# A minibinder at the C-terminal face of a copper ion binding protein

A tryptophan near the C terminus was the most distinctive residue of this site on the target, a copper ion binding protein from Alphaproteobacteria. The binder was a helical protein of 94 residues. Structures and outcomes alike were computed rather than measured, with each swap's effect inferred from the modelled interface.

Target: MKFSVPDMSCGHCAATIEKAVKTVDASASVACDLETSLVEIGTSVEQKTIMEAINKAGYEGNYIPVWG

Starting binder: SAFENFLNKWYNKVQNRVMKEGAESEKEMEKIFNRVVDEDPEFEKEAALYFDMIKELIKKNAPDIPVDGVKSVKELREAMGKFFARKLKIDLSQ

Structure prediction before any mutation:
Amino acid sequence: MKFSVPDMSCGHCAATIEKAVKTVDASASVACDLETSLVEIGTSVEQKTIMEAINKAGYEGNYIPVWG
Amino acid sequence: SAFENFLNKWYNKVQNRVMKEGAESEKEMEKIFNRVVDEDPEFEKEAALYFDMIKELIKKNAPDIPVDGVKSVKELREAMGKFFARKLKIDLSQ
């Protein structure tokens, strides 16, 4: 699943988001791209729960749907 | 693409409202879609711009939602509401 996180501007921001996600799912893969402000997350945890974790960490996480 | 940015923008506005209100049914999500787009005059302008692309997307991905006779943004909005609600229900449950 992918999220746009416009407030993610630095490595500290990315590390905070990764920590928040891994608190929910320790086995999750988290890839942050600071140039695009995109976060790609590999997890079996529901999208709603991941989005809540990002928001609780202080960031606006906008899910990027697959439109087909 | 500009079209995907349009879709993502409105999807996220509706999703944020859905989560804030705690809506769980497709029908509730459709009602929230209608309120979100009624509140924001930018939707009608953007939907008019992408009118044919929206119809094509719905025909391809949700052919049971009728769009062949849709000729106005108002009618298209009803089809989009059903499409977005279905998409949100699936995505939030995954």
């Amino acid at each position: 699943m992918k999220f746009s996180v416009p407030d993610m501007s630095c490595g500290h921001c990315a590390a905070t988001i990764e920590k928040a996600v891994k608190t929910v799912d320790a086995s999750a893969s988290v890839a942050c791209d600071l140039e695009t402000s995109l976060v790609e997350i590999g997890t079996s945890v529901e999208q709603k729960t991941i989005m809540e974790a990002i928001n609780k960490a202080g960031y606006e996480g906008n899910y990027i749907p697959v439109w087909g | 693409s500009a079209f995907e940015n349009f879709l993502n923008k409105w999807y996220n506005k509706v999703q944020n409202r859905v989560m804030k209100e705690g809506a769980e049914s497709e029908k509730e999500m459709e009602k929230i879609f209608n309120r979100v787009v009624d509140e924001d005059p930018e939707f009608e302008k953007e939907a008019a711009l992408y009118f044919d692309m929206i119809k094509e997307l719905i025909k391809k991905n949700a052919p049971d939602i009728p769009v062949d006779g849709v000729k106005s943004v108002k009618e298209l909005r009803e089809a989009m509401g059903k499409f977005f609600a279905r998409k949100l229900k699936i995505d939030l449950s995954q």

The target's W67 lay in a loop, surrounded by binder residues L7, N8, Y11, L57, F83, F84 and K87. The site continued across a target strand bearing N62 and Y63 to a helix bearing Q47, K48, M51 and E52. Each mutant was compared with the parent, meaning the best design up to that point.

## The tryptophan pocket and its flanks

What L7F did was reduce predicted binding. In helix 1 of the binder, L7 had rested against the target's W67, whereas the mutant could not be placed on the target with confidence. A rigid phenyl ring may have been too bulky for this pocket.

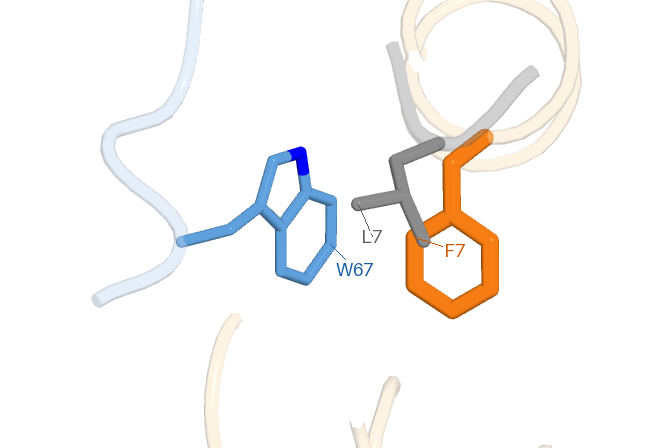
L7F beside the target's W67, with the old side chain gray, the new one orange and target residues blue. Only one of the repeated predictions is pictured each time, with dashes for its possible hydrogen bonds; a bond that most other predictions lack is treated as absent in the text.

With F83L and D91E together, the binder underperformed the parent in the prediction. Both sat in helix 4, where F83 had touched the target's W67 and D91 its Y63. The mutant had no reliable placement, so the smaller hydrophobe and the longer acid remained equally suspect.

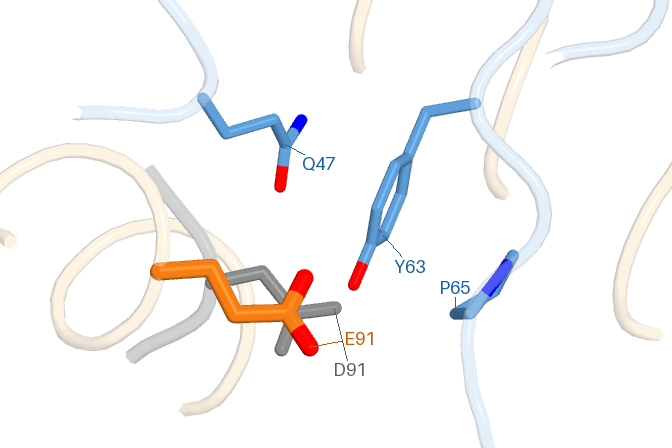
D91E with the target's Q47, Y63 and P65.

K89L was probably a neutral change for predicted binding. Neither side chain at this helix 4 position made lasting contact with the target, which plausibly explained why losing the charge mattered little.

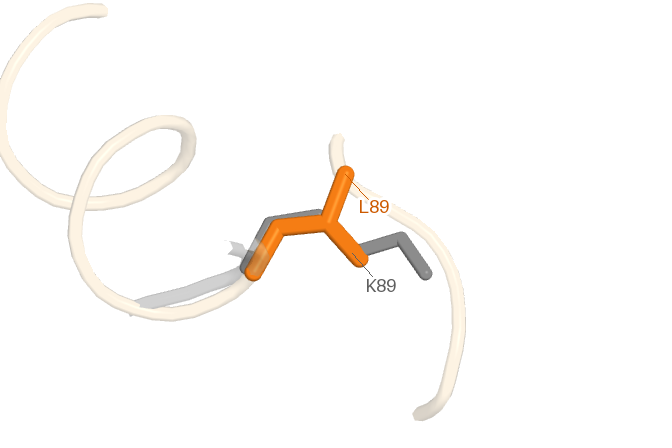
K89L, with no target residue near enough to be drawn.

The computed consequence of M19D with L92V was a loss. M19, in helix 1, had lain across the target's K48, M51 and E52, while L92, in helix 4, had only grazed E46, Q47 and K48. No dependable complex emerged. Aspartate would replace a greasy contact with a negative charge near E52, but the shorter, branched valine could also have contributed.

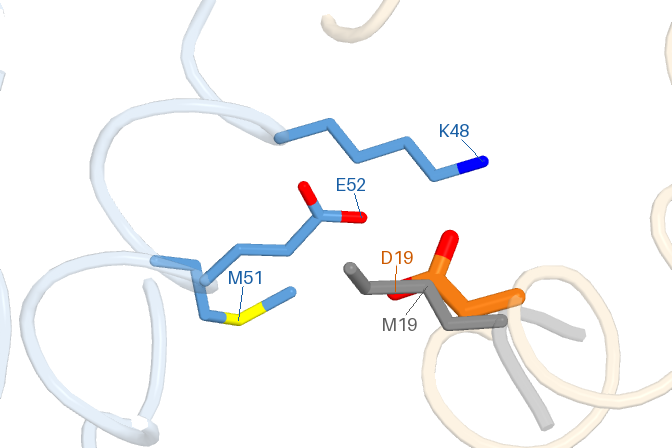
M19D with the target's K48, M51 and E52.

Y11R was predicted to lower affinity. The tyrosine in helix 1 had nestled against the target's Y63, P65 and W67, and with arginine the binding mode became uncertain. That patch of rings presumably suited another ring better than a flexible, charged chain.

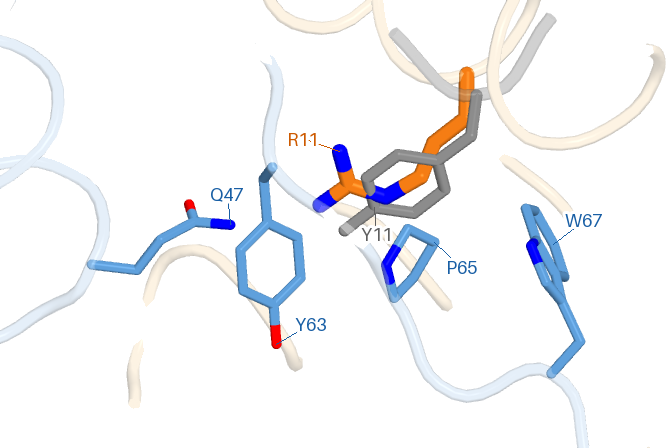
Y11R with the target's Q47, Y63, P65 and W67.

L7N left predicted binding about as it was. Asparagine still touched the target's W67, and the binder's neighboring N8 gained a contact with P65. Since asparagine is polar but similar to leucine in shape, size seemed to matter more here than hydrophobicity. The starting design remained the parent.

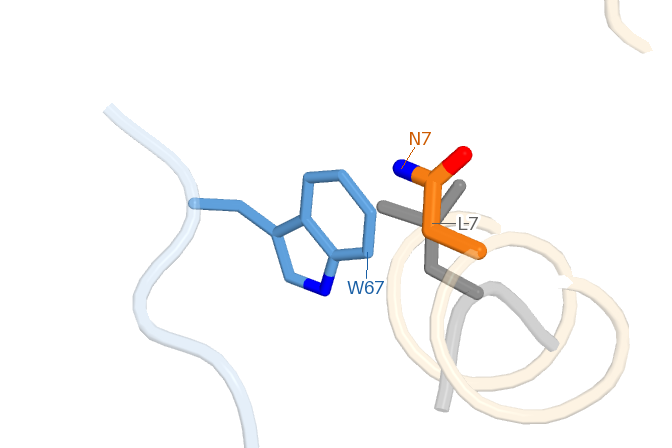
L7N beside the target's W67.

## The binder's tail and helix 1

With Q94S, the binder outperformed the parent in the prediction. This terminal residue kept its backbone-to-backbone hydrogen bond with the target's Q47, and the binder's L92 gained one with K48. A smaller side chain may have let the tail settle closer to the start of the target helix. This mutant became the parent.

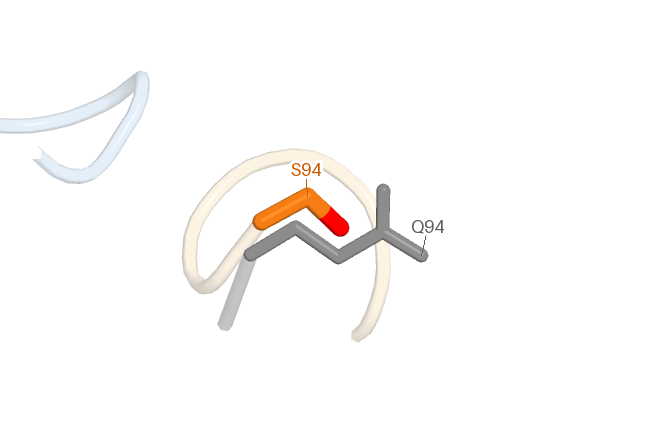
Q94S, with no target residue close enough to appear.

M19Y probably made a worse binder, as modelled. Tyrosine kept the contacts with the target's K48 and M51 and hydrogen-bonded to Q47, but no longer reached E52. The binder's L92 also lost its backbone bond to K48. The ring may have disturbed the tail, at a cost that the new hydrogen bond did not repay.

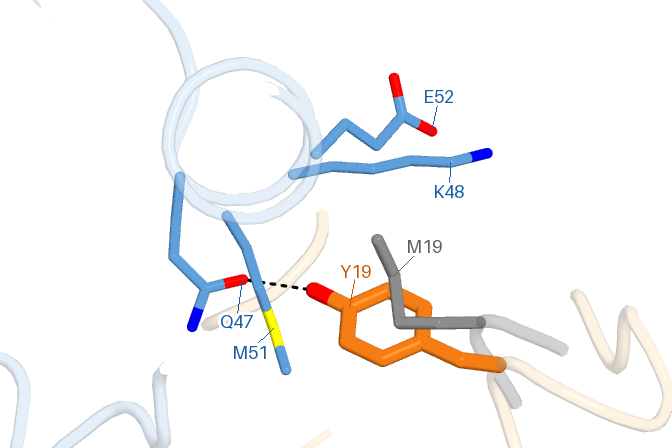
M19Y with the target's Q47, K48, M51 and E52.

N12M with E24L made no real difference to the computed binding. In helix 1, N12 had touched the target's N62 and hydrogen-bonded to the backbone of Y63. Methionine touched N62 and I64 instead, while the binder's Q15 took up a bond to the Y63 backbone, perhaps in compensation. Loop position 24 only brushed the target's K48 with either side chain. Neither swap was kept.

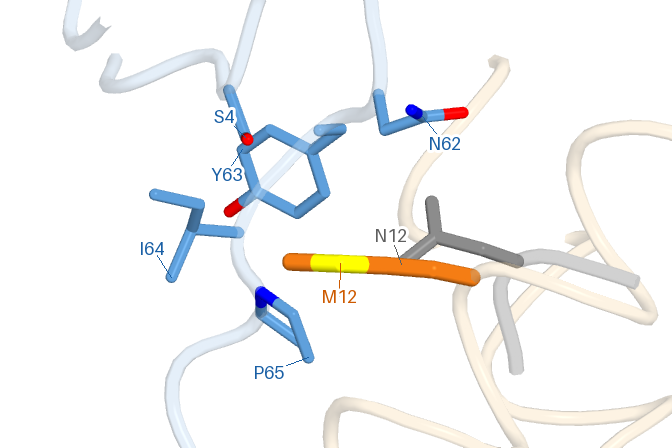
N12M with the target's N62, Y63, I64 and P65.

The pair M19L and D91W was predicted to lower affinity sharply. The mutant had no trustworthy placement to compare with the parent's, in which M19 met the target helix and D91 met the target's Y63. Leucine might have lacked methionine's reach, or tryptophan might have crowded Y63, but the two effects could not be separated.

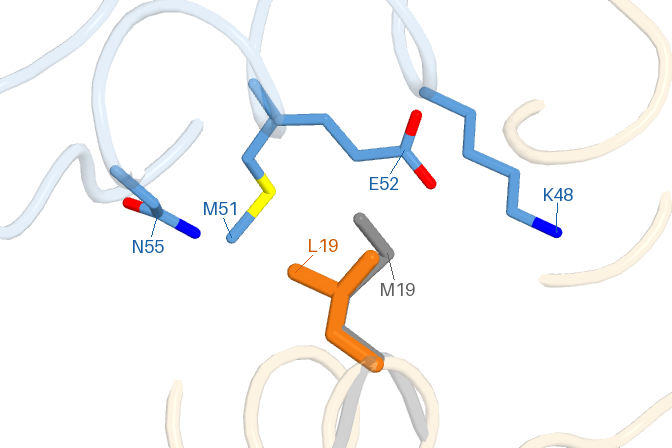
M19L laid onto the earlier design's pose, with the target's K48, M51, E52 and N55.

What L7F did in the S94 parent was reduce predicted binding by a large margin. Once again, leucine's contact with the target's W67 gave way to an uncertain complex. Seeing this in both backgrounds strengthened the inference that position 7 had little room to spare.

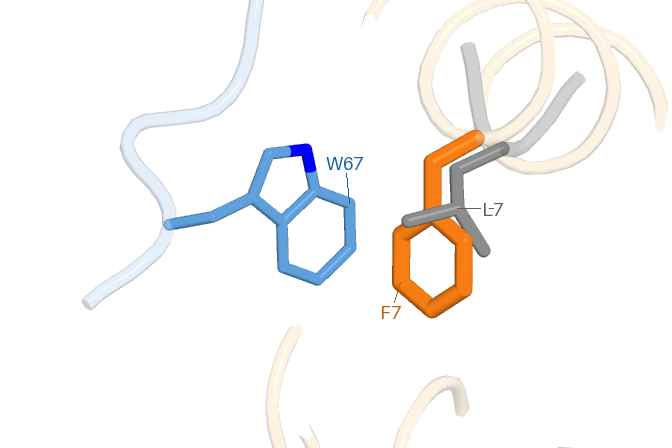
L7F in the S94 background, beside the target's W67.

## Around the target's Q47, K48 and W67

With L92M, the binder far outperformed the parent in the prediction. Methionine, like leucine, leaned on the target's K48 and shared a backbone hydrogen bond with it. The binder's Q15 also regained a hydrogen bond to Q47, seen earlier in the starting design. An unbranched hydrophobe may have fitted better along the lysine's carbon chain, although the contacts hardly explained so large a gain. L92M was carried forward.

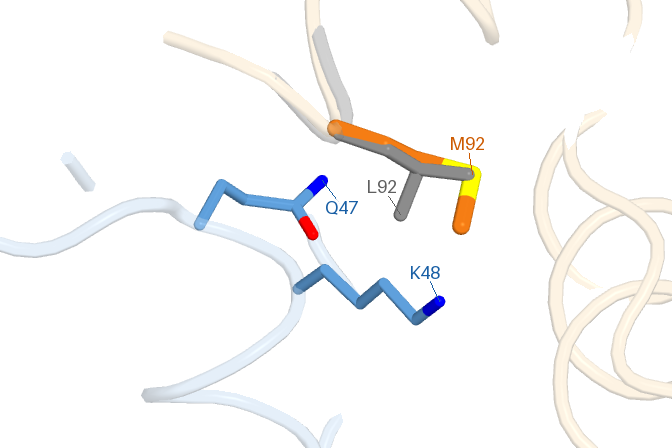
L92M with the target's Q47 and K48.

Q15M with E24K probably made a far worse binder, as modelled. Q15 had hydrogen-bonded to the target's Q47 and touched M51, while E24 had only skimmed K48. The mutant found no convincing position on the target. Methionine could not replace the amide's hydrogen bond, and lysine put a like charge near K48, so either might have been responsible.

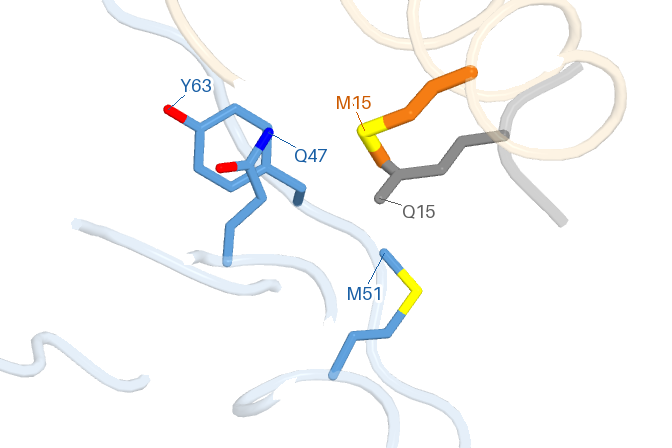
Q15M with the target's Q47, M51 and Y63.

L57I had little consequence for the computed complex. Both isomers reached the target's W67 from helix 3, suggesting that this wall of the pocket tolerated a shift in branching. The parent kept its leucine.

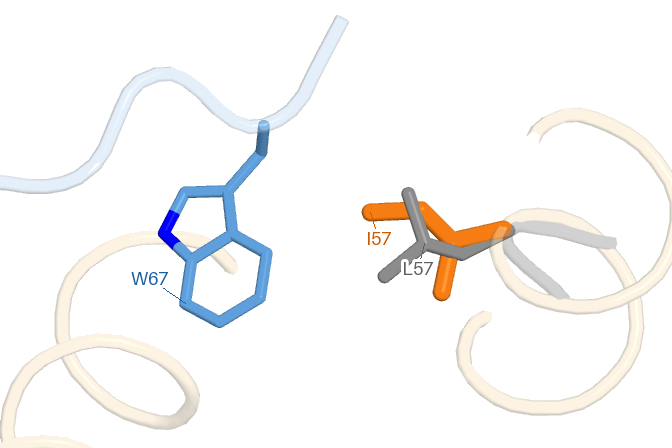
L57I beside the target's W67.

M92Q was predicted to lower affinity. Glutamine preserved both the backbone bond and the packing against the target's K48, so the contacts alone did not explain the loss. Because the two side chains are similar in length, methionine's nonpolar character was the likely advantage.

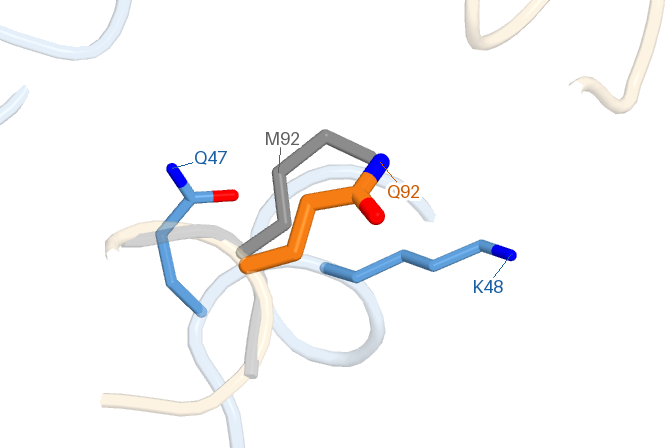
M92Q with the target's Q47 and K48.

## The aromatic patch and helix 4

Together, Y11F and S93N boosted predicted binding. Phenylalanine kept tyrosine's contacts with the target's Y63, P65 and W67, so the hydroxyl appeared dispensable. In helix 4, S93 had scarcely reached the target's E46, whereas asparagine hydrogen-bonded to K48. The target's Y63 also gained packing from the binder's N12 and a hydrogen bond from D91. Neither swap could take sole credit, and both passed into the new parent.

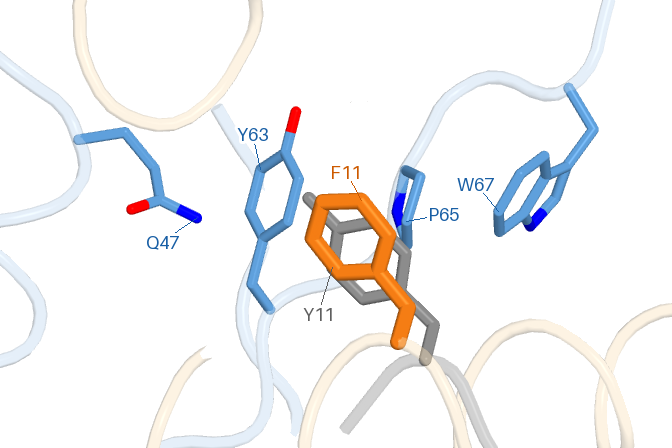
Y11F with the target's Q47, Y63, P65 and W67.

With F11W, the binder performed much like the parent in the prediction. The larger ring still met the target's Y63, P65 and W67, and the binder's N61 gained a hydrogen bond to the W67 backbone. The patch seemed to accept extra aromatic surface without rewarding it, and F11 stayed.

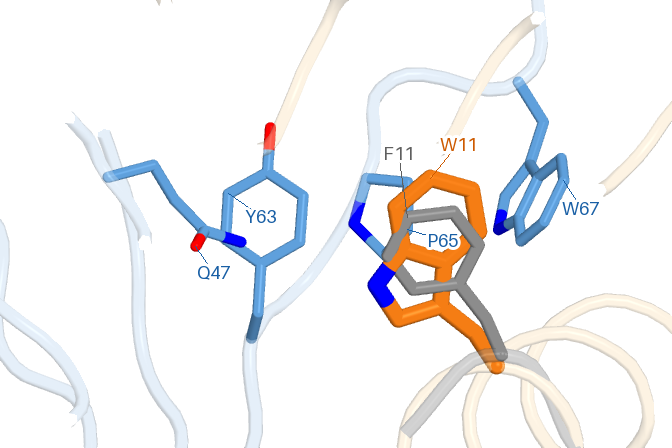
F11W with the target's Q47, Y63, P65 and W67.

## What the target wanted from a binder

The best design carried Y11F, L92M, S93N and Q94S. It had a confidently modelled interface and was predicted to bind far better than the starting design.

Final binder: SAFENFLNKWFNKVQNRVMKEGAESEKEMEKIFNRVVDEDPEFEKEAALYFDMIKELIKKNAPDIPVDGVKSVKELREAMGKFFARKLKIDMNS

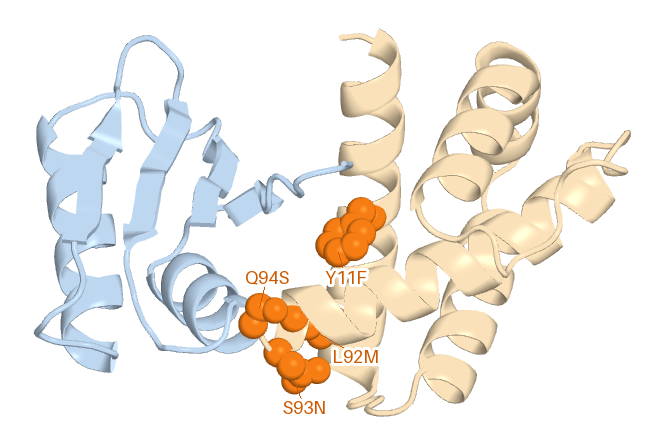
The whole final complex, with the target pale blue, the binder pale orange and side chains that differ from the start as orange spheres.

Around the target's W67, the predictions favored a snug pocket formed by binder residues L7, L57, F83, F84 and K87, with a hydrogen bond from N8. Position 7 accepted leucine or asparagine, and position 57 leucine or isoleucine. Position 11 did best with an aromatic ring against the target's Y63, P65 and W67, beside hydrogen bonds from the binder's N12 and D91 to Y63.

At the target helix, they favored flexible methionines at binder positions 19 and 92, with Q15 bonded to the target's Q47. The preferred tail held Q47 and K48 through backbone hydrogen bonds, with asparagine at 93 bonding to K48 and a small serine at 94.

The clearest things to avoid were phenylalanine at binder position 7, arginine at 11, tyrosine at 19 and glutamine at 92. Replacing Q15, F83 or D91 also looked risky, though those predicted losses came only from paired swaps.